A minibinder against a glyoxalase superfamily enzyme from Actinomycetes

The target is a glyoxalase superfamily enzyme from Actinomycetes, possibly a 3-demethylubiquinone-9 3-methyltransferase, and the sequence may be one domain of it.

Target sequence: MQKIVTNIWYTDGAAQAAAEFYTSLFDDGRITGSIPFVEDAHGEPGTAMVVNFELAGQQFTGINGDDSAKHDHAMSLLVNCEGQDEIDRLWDAFLANGGKEIECGWIADKWGVNWQVWSTEAERYVGGPDRAGAERAVKAMYAMKKIDLQGLKDAYEGA

Starting binder, 64 residues: SEPTKFQQVGNQILDAVVEFIDEGDDAKLTRIARRIIDENRSELSDGEIAILYSAFALLLRLYN

Predicted complex (target, then binder):
Amino acid sequence: MQKIVTNIWYTDGAAQAAAEFYTSLFDDGRITGSIPFVEDAHGEPGTAMVVNFELAGQQFTGINGDDSAKHDHAMSLLVNCEGQDEIDRLWDAFLANGGKEIECGWIADKWGVNWQVWSTEAERYVGGPDRAGAERAVKAMYAMKKIDLQGLKDAYEGA
Amino acid sequence: SEPTKFQQVGNQILDAVVEFIDEGDDAKLTRIARRIIDENRSELSDGEIAILYSAFALLLRLYN
């Protein structure tokens, strides 16, 4: 059991669907258990109140609550993707599931949870040792929604 | 095409970082970035503001 577990609030009973979506995106993603609503609870009996799942070796809990709390940009989940293929796959999956692009690799999913689809390779360009190149790469990043690693590299190199 | 307000503000913050980062005064840079964002706040969404601060924190980490 991890000392810190991320708990995420969902409305409209969406925790199960969200967990199924997220676990489909990561090779080791899996739902690990659930706790149903009981007869005198606010949710429909027999449906999940709590859904436990794992992504990338980390434990999460999704809870089906009411609509009194909303996600915002004060918290986000950052994914350090390996290369453009993974960036594209995750970005396209979030969009296909009803997500909304923001800027610089930020995307809100269908349920309002904020994600950053990132790669440490980008930091080789936006923070590279050629300061003029790094400056060009940062300007290119500010013009992106989905991170384009080749675009950052080209800006860095002056191509 | 014309840069968006988000891009313009991001580029202004970048220019300040480039100009002053070698002074080693992160508090000064933070005050400058905040002023730039505050002067443009009415034209930026809450999400854009969060991303500008997150990008500024990234620049401080990578350039210090």
């Amino acid at each position: 059991m991890q000392k810190i577990v991320t708990n995420i609030w969902y409305t409209d009973g969406a925790a199960q669907a969200a967990a199924e979506f997220y676990t489909s995106l990561f090779d080791d993603g899996r739902i690990t258990g659930s706790i149903p609503f009981v007869e005198d609870a606010h949710g429909e009996p027999g449906t999940a109140m709590v859904v436990n799942f794992e992504l990338a070796g980390q434990q999460f809990t999704g809870i089906n609550g009411d609509d009194s709390a909303k996600h915002d940009h004060a918290m986000s989940l950052l994914v350090n993707c390996e290369g453009q293929d993974e960036i594209d796959r995750l970005w396209d999956a979030f969009l296909a599931n009803g997500g909304k692009e923001i800027e610089c690799g930020w995307i809100a999913d269908k349920w309002g949870v904020n994600w950053q689809v990132w790669s440490t390779e980008a930091e080789r360009y936006v923070g590279g040792p050629d300061r003029a190149g790094a400056e060009r790469a940062v300007k290119a990043m500010y013009a992106m929604k989905k991170i384009d690693l080749q675009g950052l590299k080209d800006a860095y190199e002056g191509a | 095409s014309e840069p968006t307000k988000f891009q313009q503000v991001g580029n202004q913050i970048l220019d300040a970082v480039v100009e002053f980062i070698d002074e080693g005064d992160d508090a000064k840079l933070t005050r400058i970035a905040r002023r730039i964002i505050d002067e443009n706040r009415s034209e930026l969404s809450d999400g854009e503001i969060a991303i500008l601060y997150s990008a500024f924190a990234l620049l401080l980490r990578l350039y210090n």

Nothing here was measured: the structures are computed, and each effect was inferred by comparing how a structure prediction model rated the interfaces.

The first variant carried Leu14Gln, a swap in the binder's first helix. It was predicted to bind far worse than the starting design, which therefore remained the working design. Leu14 had lain against the target's Glu135, Val138 and Lys139. Gln14 kept Val138 and Lys139 but lost Glu135, and the neighboring binder residue Asp15 formed a salt bridge with the target's Lys139. That new bridge evidently did not compensate. A likely reason is that a polar amide is a poor substitute for a greasy side chain against Val138.

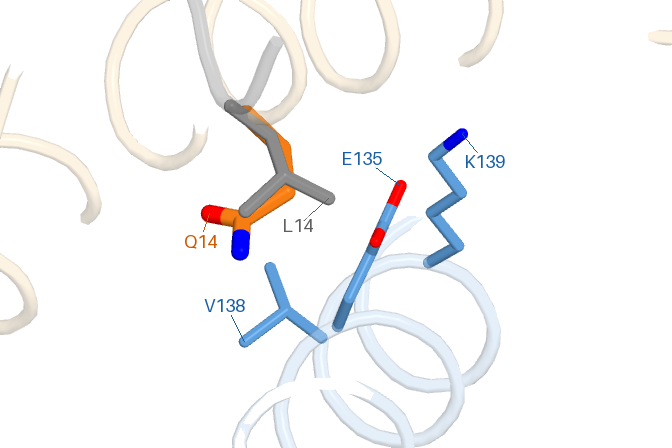
Close-up of Leu14Gln, with the old side chain in gray, the new one in orange and the target's Glu135, Val138 and Lys139 in blue. These views use one predicted model apiece and draw its polar contacts as dashes; the text goes by what most predictions agree on, which may be fewer bonds.

Next came Ile51Val+Leu52Gln, two neighboring swaps in the binder's third helix. Together they were predicted to boost binding greatly, and both were carried forward. Ile51 had touched the target's Ile102, Glu103, Cys104 and Trp106; the smaller Val51 kept all but Ile102. Residue 52 sat at the edge of the interface, with only marginal contact to the target's Tyr142 before and after. These contacts do not explain so large a gain, and since the swaps were made together, neither can be credited alone.

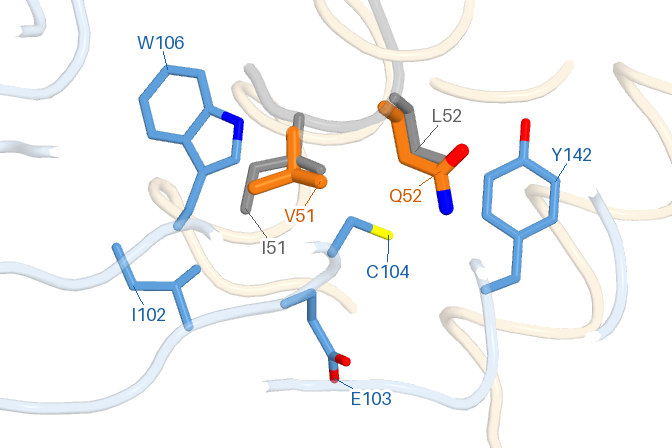
Close-up of Ile51Val+Leu52Gln, with the target's Ile102, Glu103, Cys104, Trp106 and Tyr142.

The third variant made the swap Glu48Gln, also in the third helix. It was predicted to bind better, and became the working design. Glu48 had sat close to the target's Glu103, two negative charges facing each other. Gln48 is nearly the same size but neutral, and it both hydrogen-bonded to Glu103 and rested against it. The gain probably came from replacing a repulsion with an attraction.

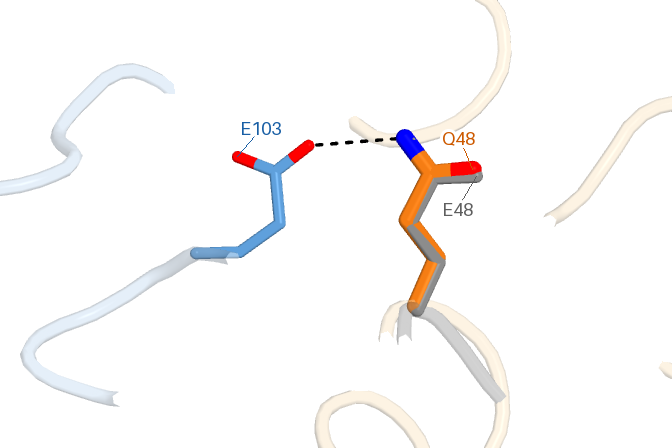
Close-up of Glu48Gln beside the target's Glu103.

Gln7Trp+Gln48Thr then joined a swap in the first helix to one in the third. The pair was predicted to diminish binding greatly, so both were dropped. Trp7 still lay against the target's Tyr142 and Ala143, as Gln7 had, and added a hydrogen bond to the backbone of Lys139. At position 48, the shorter Thr lost the hydrogen bond to Glu103 and kept only glancing contact with it and Ile102. That loss may have contributed, but the pair cannot be separated, and Trp7 may have done harm that its contacts do not show.

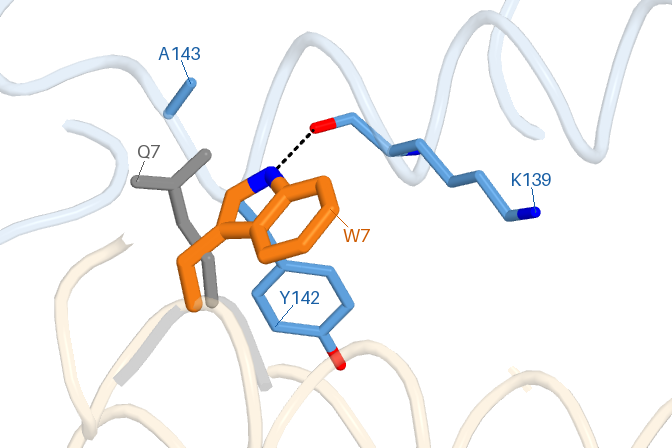
Close-up of Gln7Trp, from the variant Gln7Trp+Gln48Thr, with the target's Lys139, Tyr142 and Ala143.

Tyr63Trp changed the residue next to the end of the binder's third helix. This variant was predicted to bind better than the working design and replaced it. Tyr63 had hydrogen-bonded to the backbone of the target's Val126 and lain against Ala134. Trp63 kept both contacts and reached Arg131 and Glu135 as well. There were small costs: binder Asn11 lost most of its contact with the target's Lys139, and binder Asp15 now sat near Glu135, a like charge. The larger aromatic surface probably outweighed them.

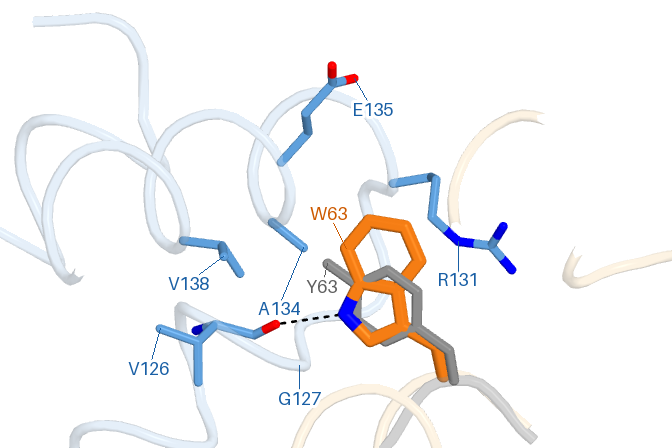
Close-up of Tyr63Trp, with the target's Val126, Gly127, Arg131, Ala134, Glu135 and Val138.

Leu59Ile was a swap between two greasy side chains of equal size in the third helix. It was predicted to leave binding about the same, and the working design kept its Leu. Both side chains lay against the target's Val138, with no other change in contacts. At this spot, the exact shape of the aliphatic group seems to matter little.

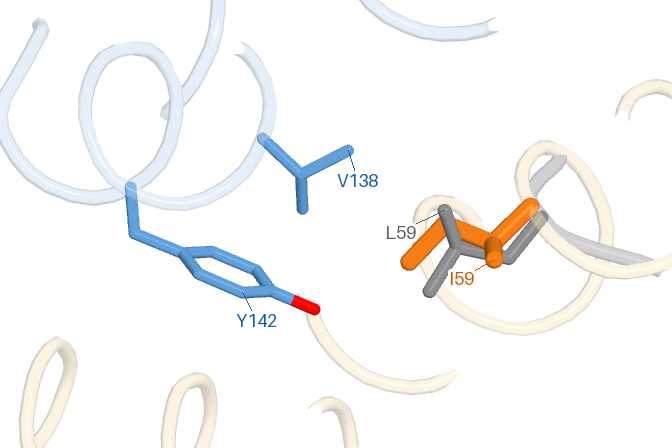
Close-up of Leu59Ile, with the target's Val138 and Tyr142.

Asn11Ser+Leu14Ile returned to the first helix with two swaps. The pair was predicted to bind worse and was not kept. Ser11 held only a slight contact with the target's Lys139, having lost the one Asn11 made with Tyr142. Ile14 stayed on Val138 and Lys139 and gained Tyr142, but lost Glu135. Two polar contacts appeared elsewhere, a salt bridge from binder Asp15 to Lys139 and a hydrogen bond from binder Gln52 to Tyr142, without rescuing the prediction. The lost contact with Glu135 may be part of the reason, though the two swaps were not separated.

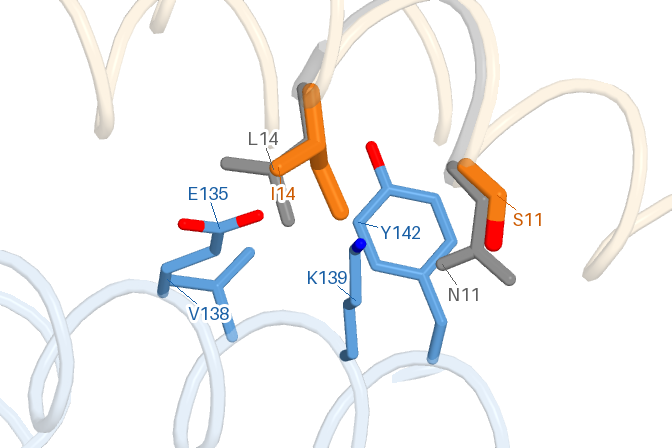
Close-up of Asn11Ser+Leu14Ile, with the target's Glu135, Val138, Lys139 and Tyr142.

Gln48Phe put an aromatic ring at the third-helix position facing the target's Glu103. It was predicted to diminish binding, and Gln48 stayed. Phe48 touched both Ile102 and Glu103, so it covered more of the target than Gln48 did, but it lost the hydrogen bond to Glu103. A greasy ring cannot satisfy a charged carboxylate, which probably explains the drop.

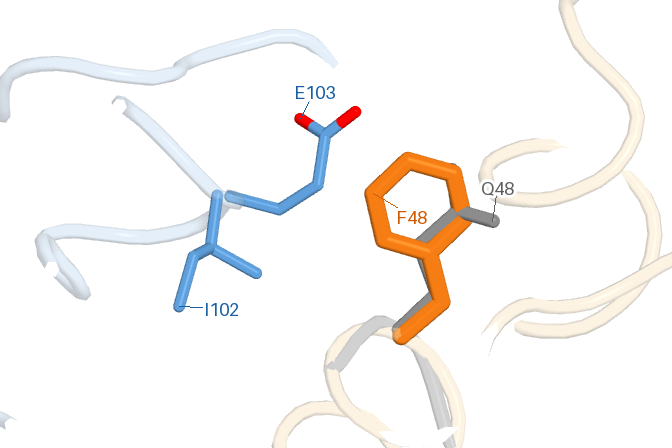
Close-up of Gln48Phe, with the target's Ile102 and Glu103.

Asn11Phe tried a ring in the first helix, where Asn11 only grazed the target's Lys139 and Tyr142. Predicted binding was about the same, and the working design did not change. Phe11 made fuller contact with both target residues, while binder Gln7 lost its contact with Tyr142. The gain and the loss may roughly have cancelled.

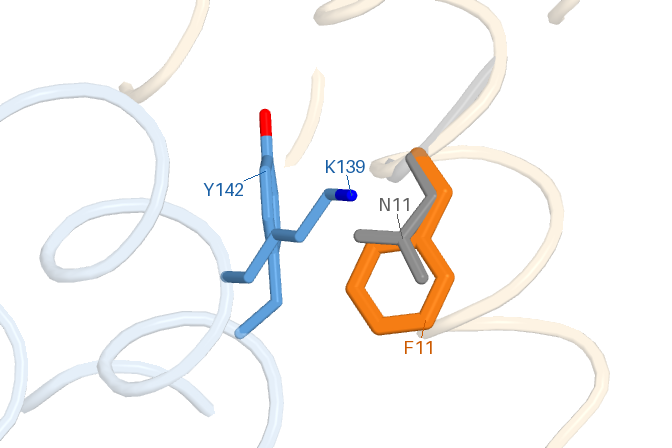
Close-up of Asn11Phe, with the target's Lys139 and Tyr142.

Asn11Trp placed a still larger ring at the same position. This variant too was predicted to bind about as well as the working design, which was left as it was. Trp11 lay against Lys139 and Tyr142 and hydrogen-bonded to the backbone of Lys139, and Gln7 again lost Tyr142. Even with an added hydrogen bond, extra contact here brought no predicted benefit, perhaps because of that same trade.

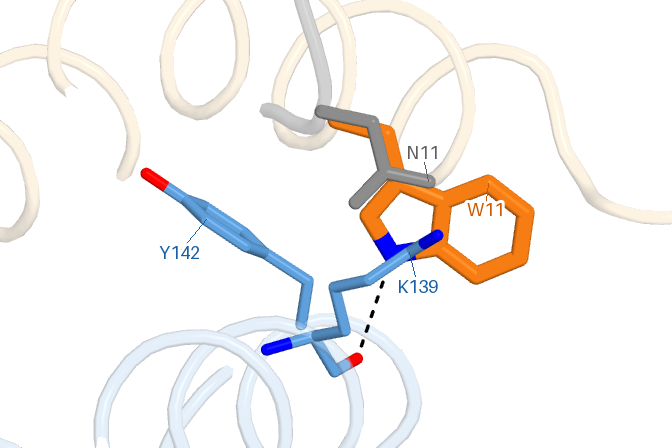
Close-up of Asn11Trp, with the target's Lys139 and Tyr142.

Leu14Phe exchanged the first helix's Leu for a ring. It was predicted to bind worse, so Leu14 remained. Phe14 touched the same three target residues as Leu14: Glu135, Val138 and Lys139. Binder Asp15 gained a salt bridge with Lys139, and Gln7 lost Tyr142. The contacts alone do not account for the drop; the ring may simply be too bulky for the space that Leu14 fills.

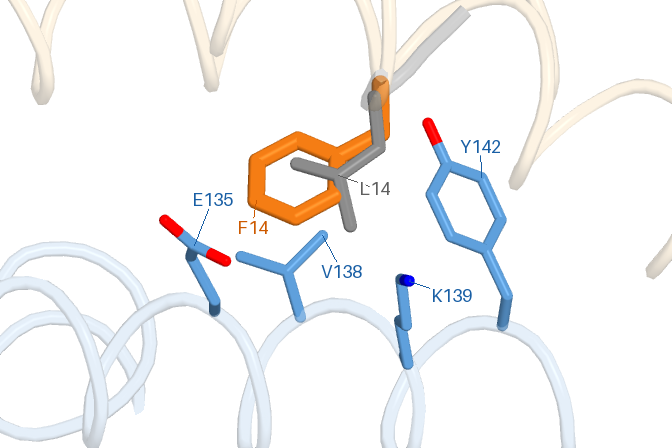
Close-up of Leu14Phe, with the target's Glu135, Val138, Lys139 and Tyr142.

Asn11Glu introduced a negative charge near the target's positively charged Lys139. Predicted binding hardly moved, and Asn11 was retained. Glu11 lay more fully against Lys139, but no salt bridge formed and the slight contact with Tyr142 was gone. Without a defined charge pair, the opposite charge probably had little to offer.

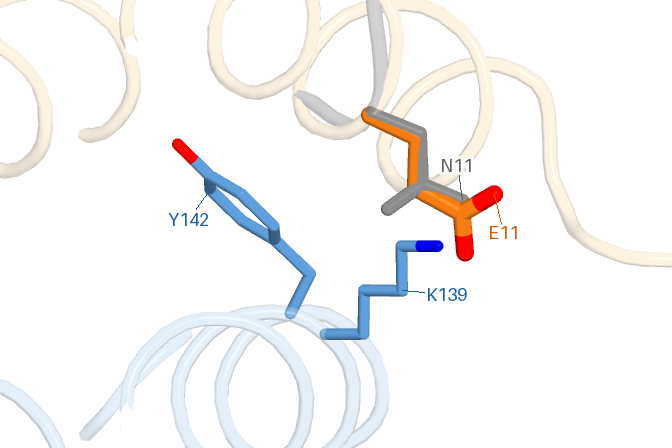
Close-up of Asn11Glu, with the target's Lys139 and Tyr142.

Phe6Lys replaced an aromatic residue near the start of the first helix with a charged one. It was predicted to diminish binding greatly and was rejected. Phe6 had rested on the target's Glu103, Cys104 and Tyr142. Lys6 formed a salt bridge with Glu103 and a hydrogen bond to the backbone of Tyr142, but no longer lay against Cys104 or the Tyr142 side chain, and binder Gln7 lost Tyr142 too. The new polar contacts probably could not replace the buried ring.

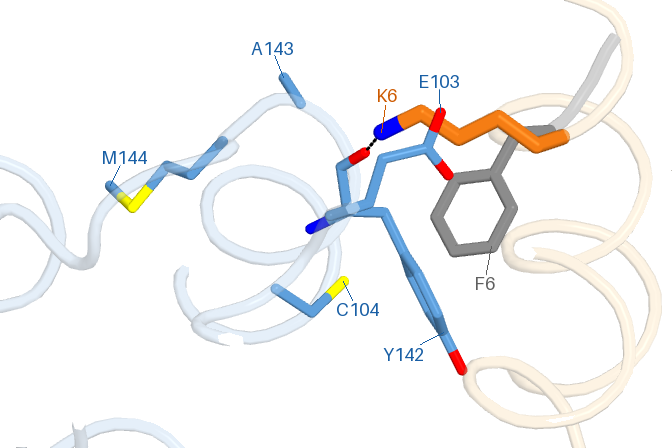
Close-up of Phe6Lys, with the target's Glu103, Cys104, Tyr142, Ala143 and Met144.

Leu62Pro altered the end of the third helix. The variant was predicted to bind far worse, and the working design stood. Leu62 had lain against the target's Glu123, Val126 and Gly127; Pro62 kept only a faint contact with Gly127. The damage spread to binder Leu58, which lost Met141, and to Trp63, which lost both its hydrogen bond to the backbone of Val126 and its contact with Glu135. Proline fits poorly within a helix, so it probably disturbed the neighbors as well as removing a greasy side chain.

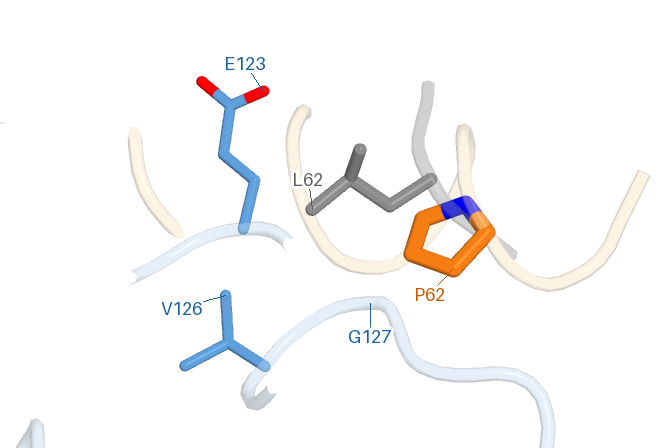
Close-up of Leu62Pro, with the target's Glu123, Val126 and Gly127.

Leu14Tyr tested a ring with a hydroxyl group in the first helix. It was predicted to bind far worse, and Leu14 was kept once more. Tyr14 hydrogen-bonded to the backbone of the target's Glu135 and still touched Glu135 and Val138, but lost Lys139. Asp15 and Asn11 picked up contacts with Lys139, and Leu58 with Glu123. Against that, binder Val18 lost Glu135, and Trp63 lost Ala134 and its hydrogen bond to the backbone of Val126. The bulkier side chain probably pushed good neighboring contacts out of place.

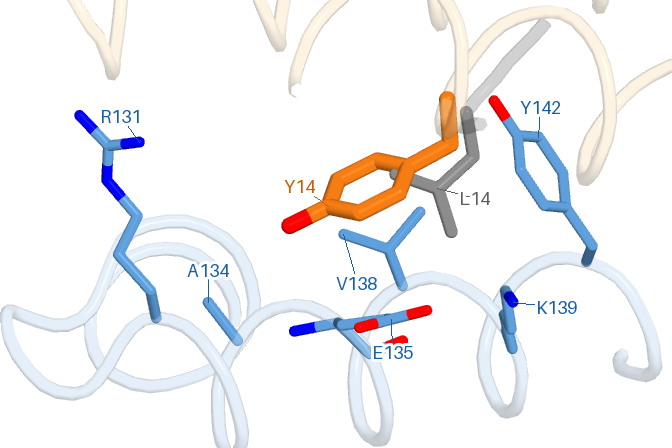
Close-up of Leu14Tyr, with the target's Arg131, Ala134, Glu135, Val138, Lys139 and Tyr142.

Phe6Arg+Leu62Tyr changed both helices at once. Together the swaps were predicted to diminish binding greatly, and neither was carried forward. Arg6 formed a salt bridge with the target's Glu103 and a hydrogen bond to the backbone of Tyr142, but lost Cys104. Tyr62 hydrogen-bonded to Glu123 yet lost Val126. Nearby, binder Arg61 lost its salt bridge with Glu123, Gln48 its packing against Glu103 and Leu58 its contact with Met141, while Ala50 gained Trp106. Polar gains at the cost of greasy contact are a plausible cause, but the share of each swap is unknown.

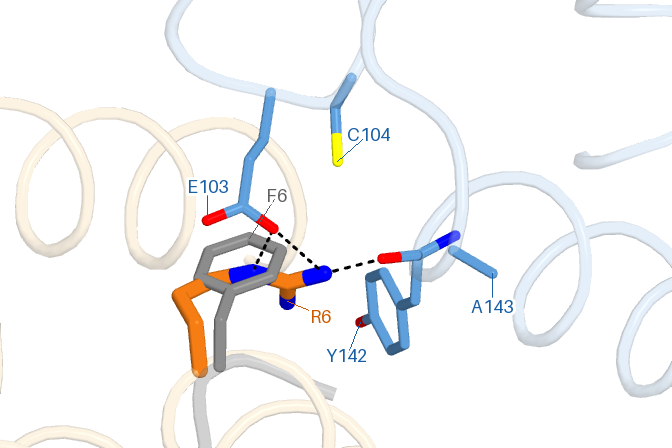
Close-up of Phe6Arg, from the variant Phe6Arg+Leu62Tyr, with the target's Glu103, Cys104, Tyr142 and Ala143.

Ser54Asp+Ala55Met changed two adjacent residues in the third helix. Predicted binding stayed about the same, and the working design was not altered. Asp54 added a hydrogen bond to the target's Trp106, which Ser54 had already touched. Met55 extended the contact of Ala55 with Tyr142 to Cys104 and Met141, while Leu58 lost Met141. The larger Met probably took over some surface that Leu58 had covered, leaving little net gain.

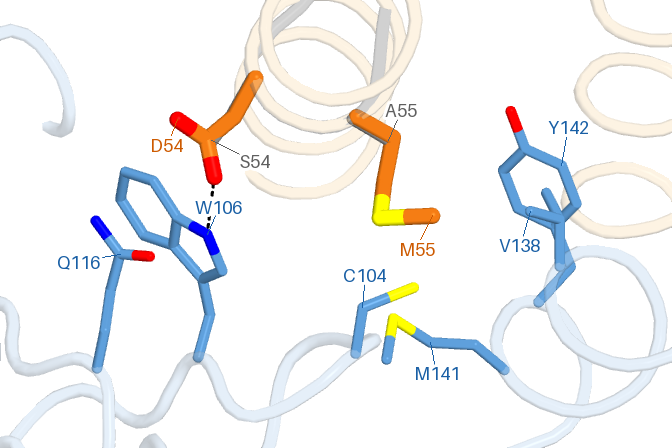
Close-up of Ser54Asp+Ala55Met, with the target's Cys104, Trp106, Gln116, Val138, Met141 and Tyr142.

The best design overall was therefore the starting sequence with Ile51Val, Leu52Gln, Glu48Gln and Tyr63Trp, and it was predicted to bind far better than the start.

Final binder: SEPTKFQQVGNQILDAVVEFIDEGDDAKLTRIARRIIDENRSELSDGQIAVQYSAFALLLRLWN

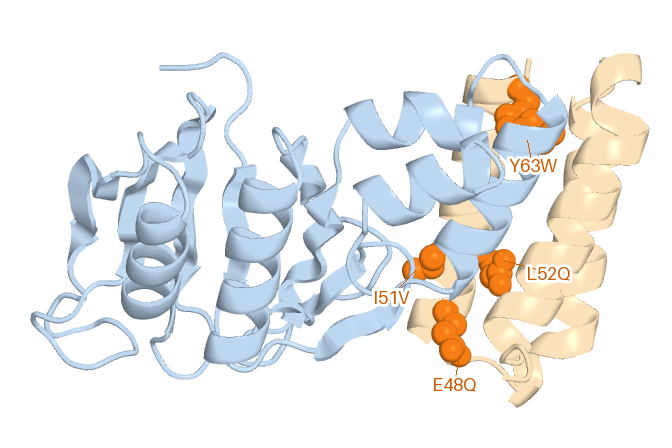
The whole final complex, with the target in pale blue, the binder in pale orange and the side chains that differ from the start as orange spheres.

For this target, the predictions favor a greasy core with a few well-matched polar contacts. Position 14 wants Leu, against Glu135, Val138 and Lys139: Gln, Phe and Tyr each did worse alone, and Ile did worse alongside Asn11Ser. Position 6 favors Phe over Lys, and probably over Arg, although Arg was tried only with a second swap; a salt bridge to Glu103 did not make up for the ring. Position 62 favors Leu over Pro, and Tyr did poorly there in that same double variant.

Position 48 faces Glu103 and favors a neutral side chain that can hydrogen-bond to it. Gln suited it better than Glu or Phe, and the shorter Thr fared badly, though only in company with Gln7Trp. Position 63 favors a large aromatic, Trp over Tyr, that spans Arg131 to Glu135 and hydrogen-bonds to the backbone of Val126. Val51 and Gln52 are favored as a pair, for reasons the contacts leave open.

Other positions look more forgiving. Position 11 accepted Phe, Trp or Glu with little predicted change, position 59 took Leu or Ile equally, and Ser54Asp+Ala55Met was neutral as a pair. The things to avoid are negative charge beside Glu103, polar or oversized side chains at position 14, loss of the ring at position 6, and proline at the end of the third helix. More broadly, a new salt bridge or hydrogen bond was not a reliable sign of better predicted binding when greasy contact was lost to gain it.